# Binder mutations against a DUF3617 protein from Massilia

A phenylalanine on a loop is the landmark of this site on the target, a DUF3617 domain-containing protein from Massilia. An 82-residue minibinder meets that ring and the nearby strands, mainly through its first and third helices.

Target sequence: MLAGACGMAAASPDDDKLRLLSCDMPSAAGRKEAVDWFNATAQILERDAGHRIAGPIRLGKACLQDVTVAGGFGLVMVQGDICNTRLEDFTDALAAAGTPLGTEAEASRPEVVLGMQGANRGYQVTRGRMDPRTGKFQPGATPYAFTCMAAEGGPQ

Starting binder sequence: MVKDVKLSYDPERELVRITYRDKKGRRRVIEINLRDGSYNIEDVKDPDAIARIITRIASVYGIERVEKGEVPPLLIKVLNNL

Predicted complex (target, then binder):
């Protein structure tokens, strides 16, 4: 009972949505729901050739706003402003959702405060938001932004 | 699979250059100017989308690593899907 209760308490639809938006594959049971939610929520972005969720969204303890999702040629890419007052509330939510906070990631630029890079996906938390046209970081609406990429085929 | 992937960055021009051998064995060159977003990408399905994808990979991976010629793993996956 108690071990099952811990697992059941961690398995929420918000966790599956957060895994989806952090370029981490939700469980099979949660993936369809998270994708359906995204498709019902997102708008097509003509300028970026992707999809956008404009307003703030709260997924567990995580807060993201102005989330954009783009894809093509074997990749999916997600970017959003972190709207948590404390950055650790966002990273705790990633951990609670089962998204690895891997130690293999390296900070590659002064704007990067946290990163994880693996063979099939990676993410960064940065000061400022990446301009997708130039790759440069600009001040955003919030102090920190989240960017991730994943291979469309998922884990090997 | 693509082969012989090489990546370089010219900081004066802000130019990312990728050379590789495609799945048909042909030599390919991709050039992207990060200063203005222009590019030279031939014989691909959607060169504008590819330029933006590669720009994002270079930025997230880090320009310093690109300047050193380090090849991001996700770049290889993109090139295999062109």
């Amino acid at each position: 009972m108690l071990a099952g209760a811990c697992g059941m308490a961690a398995a929420s639809p918000d966790d599956d949505k957060l895994r989806l938006l952090s370029c981490d594959m939700p469980s099979a049971a949660g993936r369809k729901e998270a994708v359906d939610w995204f498709n019902a929520t997102a708008q097509i972005l003509e300028r970026d050739a992707g999809h956008r969720i404009a307003g703030p969204i709260r997924l567990g303890k995580a807060c993201l706003q102005d989330v954009t999702v783009a894809g093509g040629f074997g990749l999916v890419m997600v970017q959003g402003d972190i709207c948590n007052t404390r950055l650790e509330d966002f990273t705790d939510a990633l951990a609670a959702a089962g998204t690895p906070l891997g130690t293999e990631a390296e900070a590659s630029r002064p704007e990067v405060v946290l990163g994880m890079q693996g063979a099939n996906r990676g993410y960064q938390v940065t000061r400022g938001r990446m301009d997708p046209r130039t790759g440069k970081f600009q001040p955003g609406a919030t102090p920190y932004a989240f960017t991730c990429m994943a291979a469309e085929g998922g884990p090997q | 699979m693509v082969k012989d992937v090489k990546l370089s960055y010219d900081p004066e021009r802000e130019l990312v250059r990728i050379t590789y051998r495609d799945k048909k064995g042909r030599r390919r060159v991709i050039e992207i100017n990060l200063r203005d977003g222009s590019y030279n990408i031939e014989d691909v399905k959607d060169p504008d989308a590819i330029a933006r994808i590669i720009t994002r990979i270079a930025s997230v991976y880090g320009i310093e690593r690109v300047e050193k010629g380090e090849v991001p793993p996700l770049l290889i996956k993109v090139l295999n899907n062109l």

All structures and binding changes here come from computer prediction, with nothing measured in a laboratory. Each design mutates the binder and is compared with the reference, the best design up to that point.

## 1. p.Glu14Gln

What happens when binder Glu14, on strand 2, gives up the charge that pairs it with target Lys136? The glutamine design is expected to be a weaker binder. The model cannot place it reliably, but a neutral amide cannot form a salt bridge, which probably accounts for the loss. Glu14 stays.

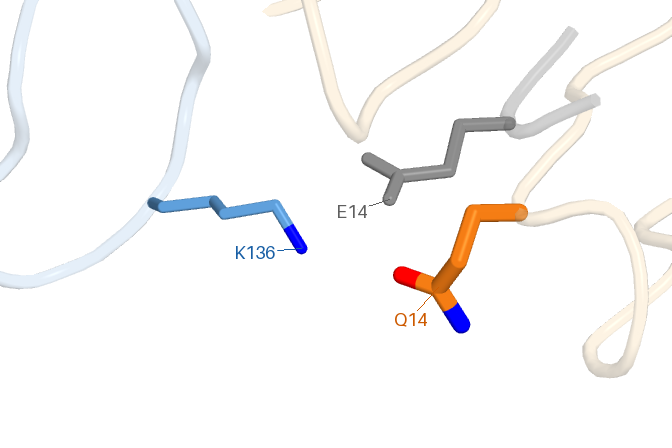
The site of p.Glu14Gln, with the old side chain in gray, the new one in orange and target Lys136 in blue. In every panel, a dashed line is a polar contact in that particular model; a bond that most other predictions lack is treated as absent in the text.

## 2. p.Tyr61Arg

Binder Tyr61, in helix 1, rests against target Gln117, so what does arginine do in its place? It is predicted to impair binding severely, and tyrosine is kept. No dependable structure emerges. A flexible, charged chain may be a poor substitute for the flat packing surface of a ring.

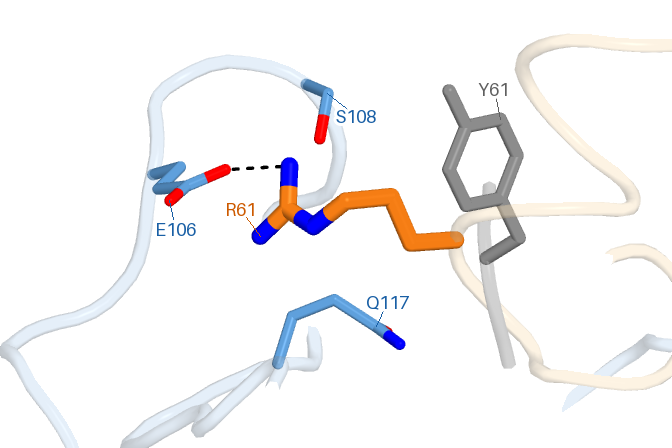
The p.Tyr61Arg mutation beside target Glu106, Ser108 and Gln117.

## 3. p.Leu74Ser

How does serine fare in place of binder Leu74, which nestles from helix 3 among target Leu75, Asn120, Met149 and Ala151? The modelled interface deteriorates sharply, so leucine remains. The new arrangement is uncertain, but a short polar side chain would presumably leave this largely hydrophobic patch unfilled.

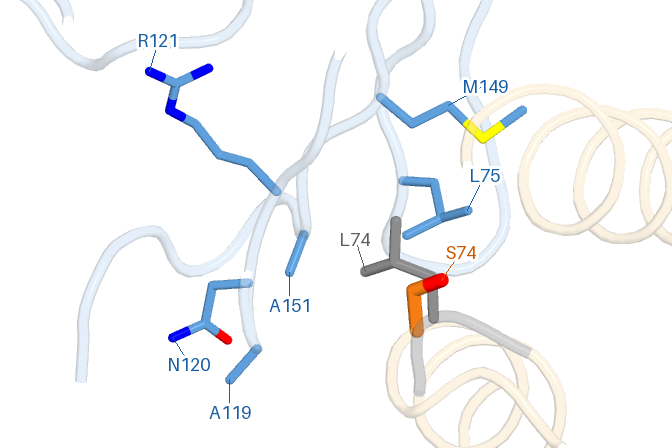
The p.Leu74Ser design laid onto the reference pose, with target residues including Leu75, Asn120, Met149 and Ala151.

## 4. p.Ser59Ala

Binder Ser59, in helix 1, touches target Met130 and Gly135 and hydrogen-bonds to the glycine's backbone. What follows from removing its hydroxyl? The mutation is predicted to improve binding, and this design becomes the reference.

Ala59 keeps both neighbours, and its backbone hydrogen-bonds to target Arg109, which also gains a salt bridge with binder Glu64. A small nonpolar group probably suits the space beside the methionine and lets the helix settle.

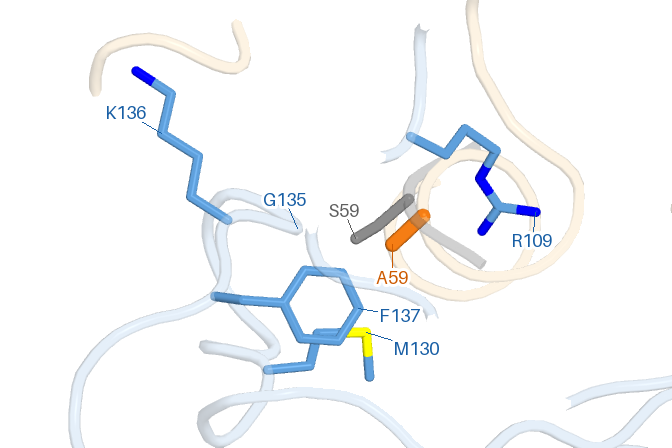
The p.Ser59Ala mutation among target Arg109, Met130, Gly135, Lys136 and Phe137.

## 5. p.Arg52Gly

Binder Arg52, in helix 1, lies near another positive charge, target Arg133. How does glycine compare? This design is less likely to bind, by the model, and is set aside.

Gly52 only grazes target Pro132. Binder Glu64 loses its packing against target Arg109, and binder Arg65 its salt bridge with target Glu106. Glycine tends to loosen helices, which may outweigh any relief from repulsion.

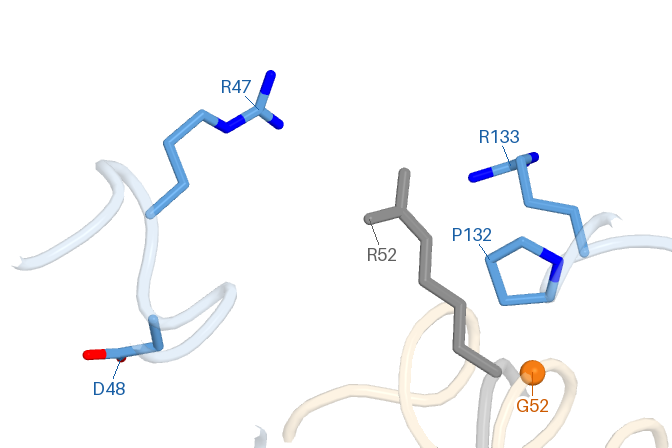
Target Arg47, Asp48, Pro132 and Arg133 around p.Arg52Gly.

## 6. p.Ile57Tyr

What does tyrosine do in place of binder Ile57, where helix 1 meets target Leu75 and Met149? The design is expected to be a much weaker binder, and isoleucine stays. With no trustworthy pose to inspect, a reasonable guess is that the ring is too bulky for this hydrophobic contact.

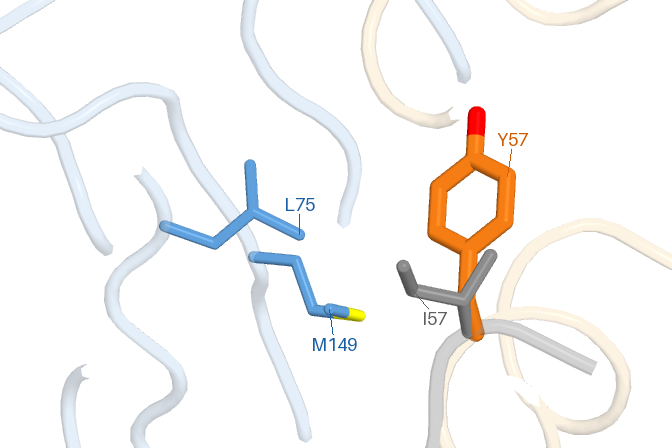
The p.Ile57Tyr mutation next to target Leu75 and Met149.

## 7. p.Arg56Glu

Binder Arg56, in helix 1, lies across target Met77, Met130 and Pro132. What is the effect of reversing its charge? Glutamate is predicted to diminish binding greatly, so arginine is retained.

The model finds no convincing arrangement. Those target neighbours are nonpolar, suggesting that arginine's long chain serves as packing material, whereas the shorter glutamate would bring a carboxylate against them.

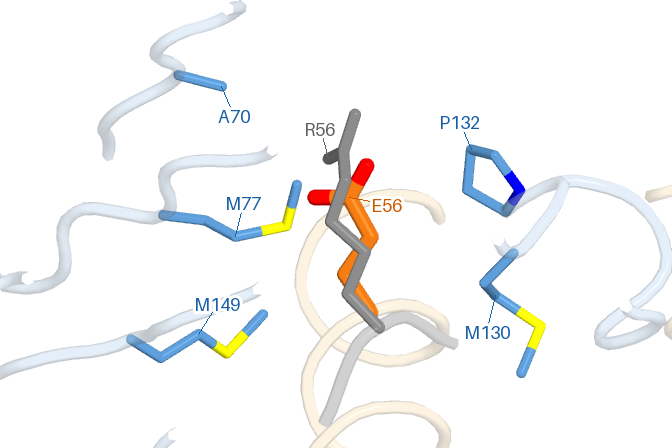
A view of p.Arg56Glu with target Ala70, Met77, Met130, Pro132 and Met149.

## 8. p.Glu64Asn

Binder Glu64, in helix 2, hydrogen-bonds to target Ser108 and forms a salt bridge with target Arg109, but also sits near the negative target Glu106. Which way does a neutral amide tip the balance? The modelled interface deteriorates, and the reference stands.

Asn64 hydrogen-bonds to target Glu106 and Ser108. However, target Arg109 loses both the salt bridge and its bond to the backbone of binder Ala59, which seems to cost more than the amide gains.

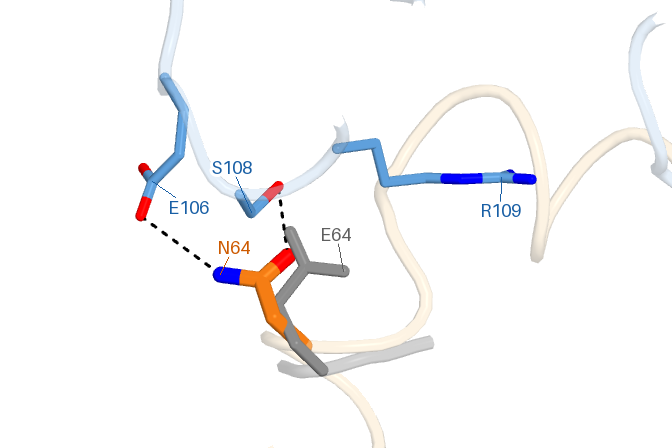
Target Glu106, Ser108 and Arg109 alongside p.Glu64Asn.

## 9. p.Asp36Tyr

Binder Asp36, in a loop, just brushes target Arg133 and Thr134. What comes of putting a large ring there? The mutation is predicted to impair binding and is dropped.

Tyr36 makes no lasting target contact. Binder Val60 loses its packing against target Gln124, and the salt bridges from binder Glu64 and Arg65 to target Arg109 and Glu106, respectively, disappear. The effect looks indirect, perhaps arising through the loop's shape.

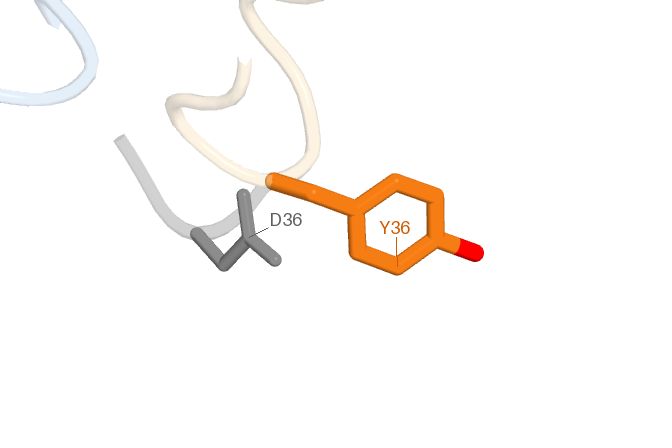
The p.Asp36Tyr mutation, with no target residue near enough to draw.

## 10. p.Ala49Lys

What happens when binder Ala49, in helix 1 and scarcely reaching target Phe73, becomes lysine? The design is expected to be a stronger binder and takes over as the reference, with Ala59 retained.

Lys49 lies against target Phe73 and hydrogen-bonds to the backbone of target Gly71. Its length probably lets the hydrocarbon chain cover the ring while the amine reaches a polar partner, outweighing the loss of the salt bridge between binder Glu64 and target Arg109.

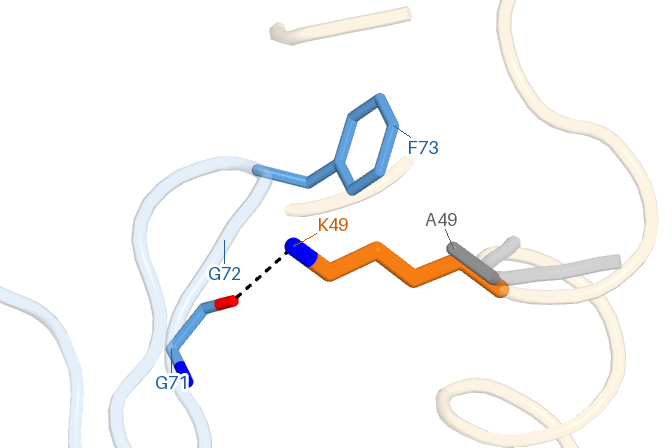
The p.Ala49Lys mutation with target Gly71, Gly72 and Phe73.

## 11. p.Ala59Glu

Binder Ala59 sits against target Met130 and Gly135, with its backbone bonded to target Arg109. How does glutamate fare at this helix 1 position? By the model, the design is far less likely to bind, so alanine stays.

Its placement is unresolved. Despite the nearby positive charge, the space probably has too little room for a larger, charged side chain.

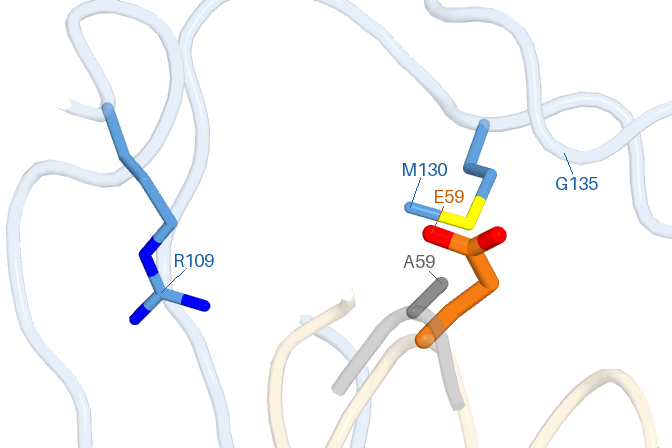
Target Arg109, Met130 and Gly135 around p.Ala59Glu.

## 12. p.Asp36Ala

In the current reference, the binder's loop residue Asp36 has no consistent target contact. Does alanine make a difference? It is predicted to diminish binding, and aspartate is kept.

Ala36 likewise has no regular partner, while binder Arg52 stops packing against target Arg133. The contacts do not explain the result well. Since tyrosine also fares worse, aspartate may help organize the binder's own loop.

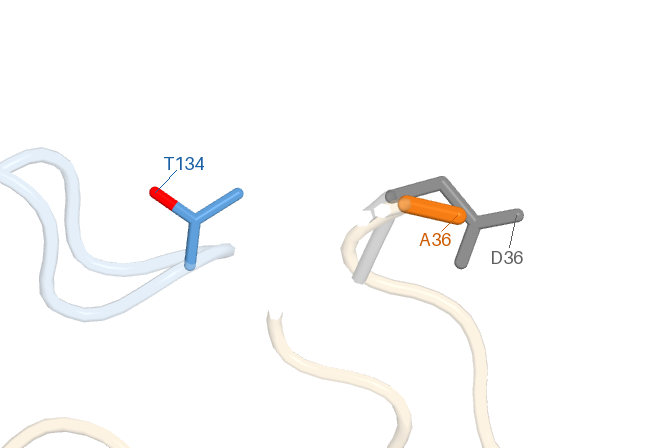
The p.Asp36Ala mutation shown with target Thr134.

## 13. p.Arg65Pro

Binder Arg65, in helix 2, makes only glancing contact with target Gln117. What does proline do here? The modelled interface deteriorates markedly, leaving the reference unchanged.

Pro65 has no persistent target contact, the binder shifts, and binder Glu64 loses its packing against target Ser108. Proline restricts the backbone and lacks an amide hydrogen, so distortion of the helix is a likely cause.

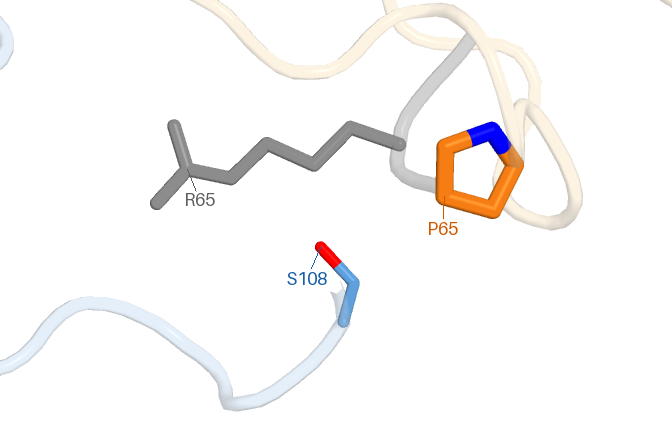
The p.Arg65Pro mutation near target Ser108, with the reference binder laid onto the new pose.

## 14. p.Ile57Trp

How does tryptophan compare with binder Ile57, the helix 1 residue touching target Leu75 and Met149? It is predicted to impair binding heavily and is not carried forward.

Trp57 reaches target Met149 but loses target Leu75, and binder Arg52 no longer rests against target Arg133. Together with the tyrosine result, this suggests that the position suits a compact aliphatic side chain better than a large ring.

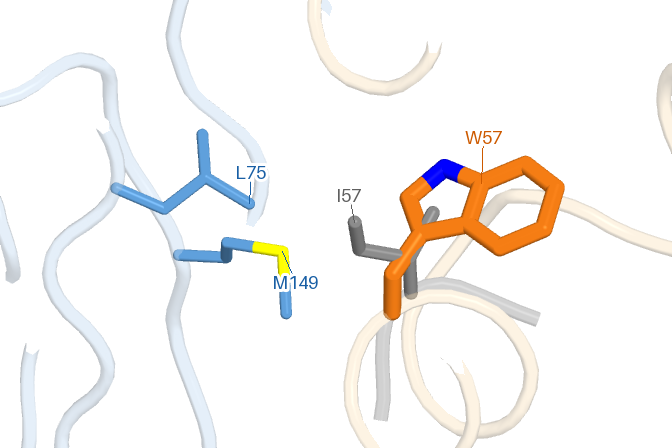
Target Leu75 and Met149 beside p.Ile57Trp.

## 15. p.Val60Phe

Binder Val60, in helix 1, contacts Gln124, Thr147 and Met149 on the target's strands. What is the effect of an aromatic ring here? Phenylalanine is predicted to boost binding, and it joins Lys49 and Ala59 in the new reference.

Phe60 keeps those contacts and extends to target Gln117, Gly122 and Tyr123, while its backbone hydrogen-bonds to target Arg109, Gln117 and Gln124. Binder Ile57 loses touch with target Met149. The ring probably fills a hollow left where the target's glycine has no side chain.

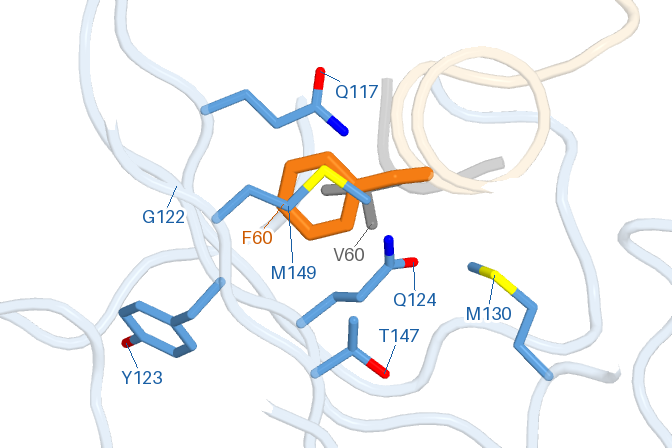
The p.Val60Phe mutation amid target residues including Gln117, Gly122, Gln124, Thr147 and Met149.

## 16. p.Phe60Ile

Binder Phe60 spans the target's strands, touching Gln117, Gly122, Tyr123, Gln124, Thr147 and Met149. What if isoleucine takes its place? The design is expected to be a weaker binder, so phenylalanine remains.

Ile60 covers only target Gly122, Thr147 and Met149, with a backbone bond to target Gln117. Binder Ile57 regains target Met149, but binder Ala59 loses target Met130. Like valine, isoleucine appears too small to match the ring's coverage.

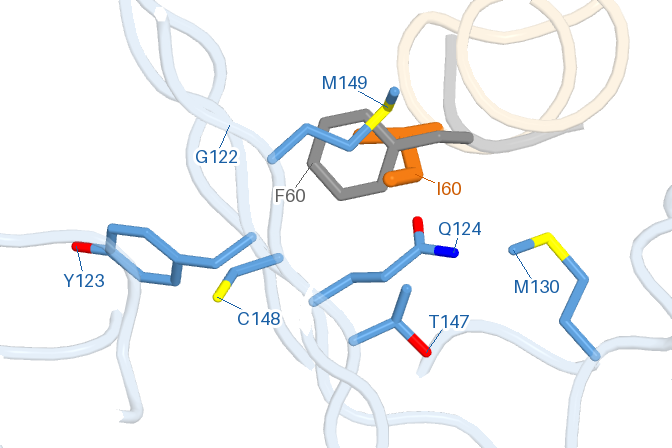
A view of p.Phe60Ile with target residues including Gly122, Tyr123, Gln124, Thr147 and Met149.

## 17. p.Thr55Gln

Binder Thr55, in helix 1, leans on target Thr134. How does a longer polar side chain fare? The glutamine design is less likely to bind, by the model, and threonine stays.

Gln55 contacts target Arg133 and hydrogen-bonds to its backbone, and binder Ile57, Ala59 and Phe60 gain packing. However, binder Glu14 loses its salt bridge to target Lys136, binder Leu34 its contact with target Thr134, and binder Lys49 its bond to target Gly71. Those losses plausibly outweigh the gains.

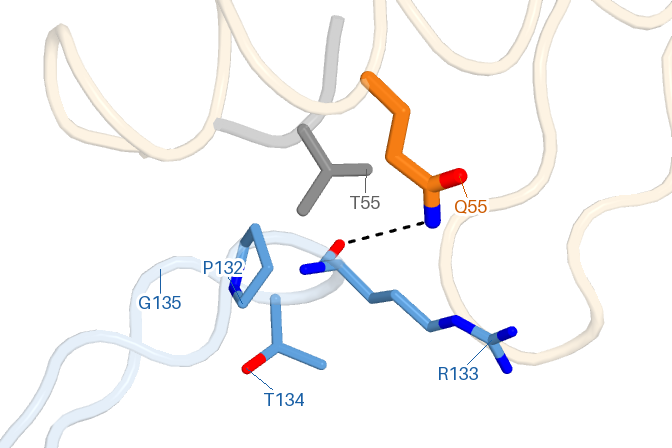
Target Pro132, Arg133, Thr134 and Gly135 alongside p.Thr55Gln.

## 18. p.Gly62Asp

Binder Gly62, in a loop, lightly touches target Arg109. What does a negative side chain do here? Aspartate is predicted to diminish binding and is not adopted.

Asp62 contacts target Arg109 and hydrogen-bonds to target Ser108, but approaches the negative target Glu106. Binder Phe60 also loses its backbone bonds to target Arg109 and Gln124. Repulsion, the loss of glycine's flexibility, or both may be responsible.

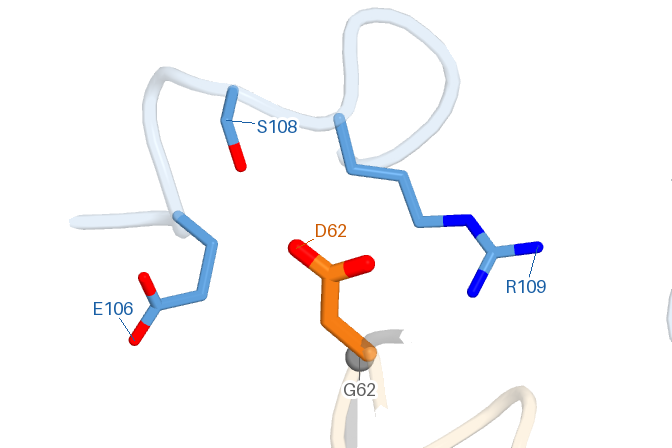
The p.Gly62Asp mutation beside target Glu106, Ser108 and Arg109.

## What does this target want from a binder?

The best design of the series carries p.Ala49Lys + p.Ser59Ala + p.Val60Phe. It is expected to be a much stronger binder than the starting design, and its interface is modelled with confidence.

Final binder sequence: MVKDVKLSYDPERELVRITYRDKKGRRRVIEINLRDGSYNIEDVKDPDKIARIITRIAAFYGIERVEKGEVPPLLIKVLNNL

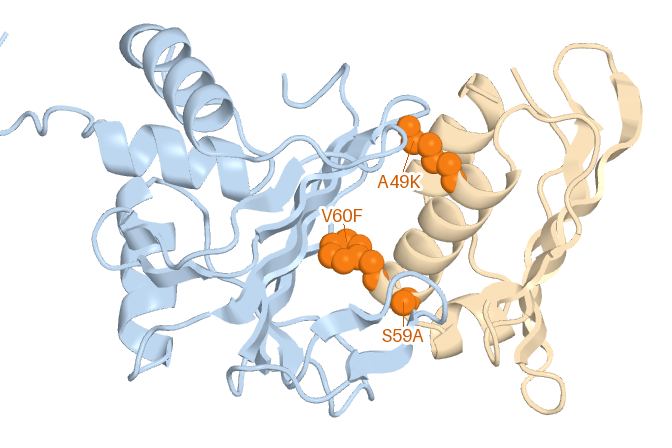
The whole final complex, with the target in pale blue, the binder in pale orange and the side chains that differ from the start as orange spheres.

The predictions favor a largely nonpolar core with side chains sized to each position. On binder helix 1, that means a broad ring at Phe60 over target Gly122, a small Ala59 beside target Met130, a compact Ile57 against target Leu75, and a long Arg56 across target Met77 and Met130. Binder Tyr61 is preferred to arginine, and on helix 3 the hydrophobic Leu74 is strongly preferred to serine.

Around target Phe73, the model favors a long binder Lys49, which in the final complex also bonds to the backbone of target Gly71 and forms a salt bridge with target Asp48. Binder Ile50, Ile53, Asn81 and Leu82 touch the same ring, though no mutation tests them. Elsewhere, the predictions support keeping the binder's acidic Glu14 and Glu64 and its short Thr55.

They disfavor large rings at binder position 57, glutamate at 56 or 59, and helix-disrupting residues such as glycine at 52 or proline at 65. They also argue for care with the binder's loop residues Asp36 and Gly62, which seem to matter despite little direct contact. A new hydrogen bond does not by itself improve the modelled interface, so each mutation is best judged by what the whole interface gains and loses.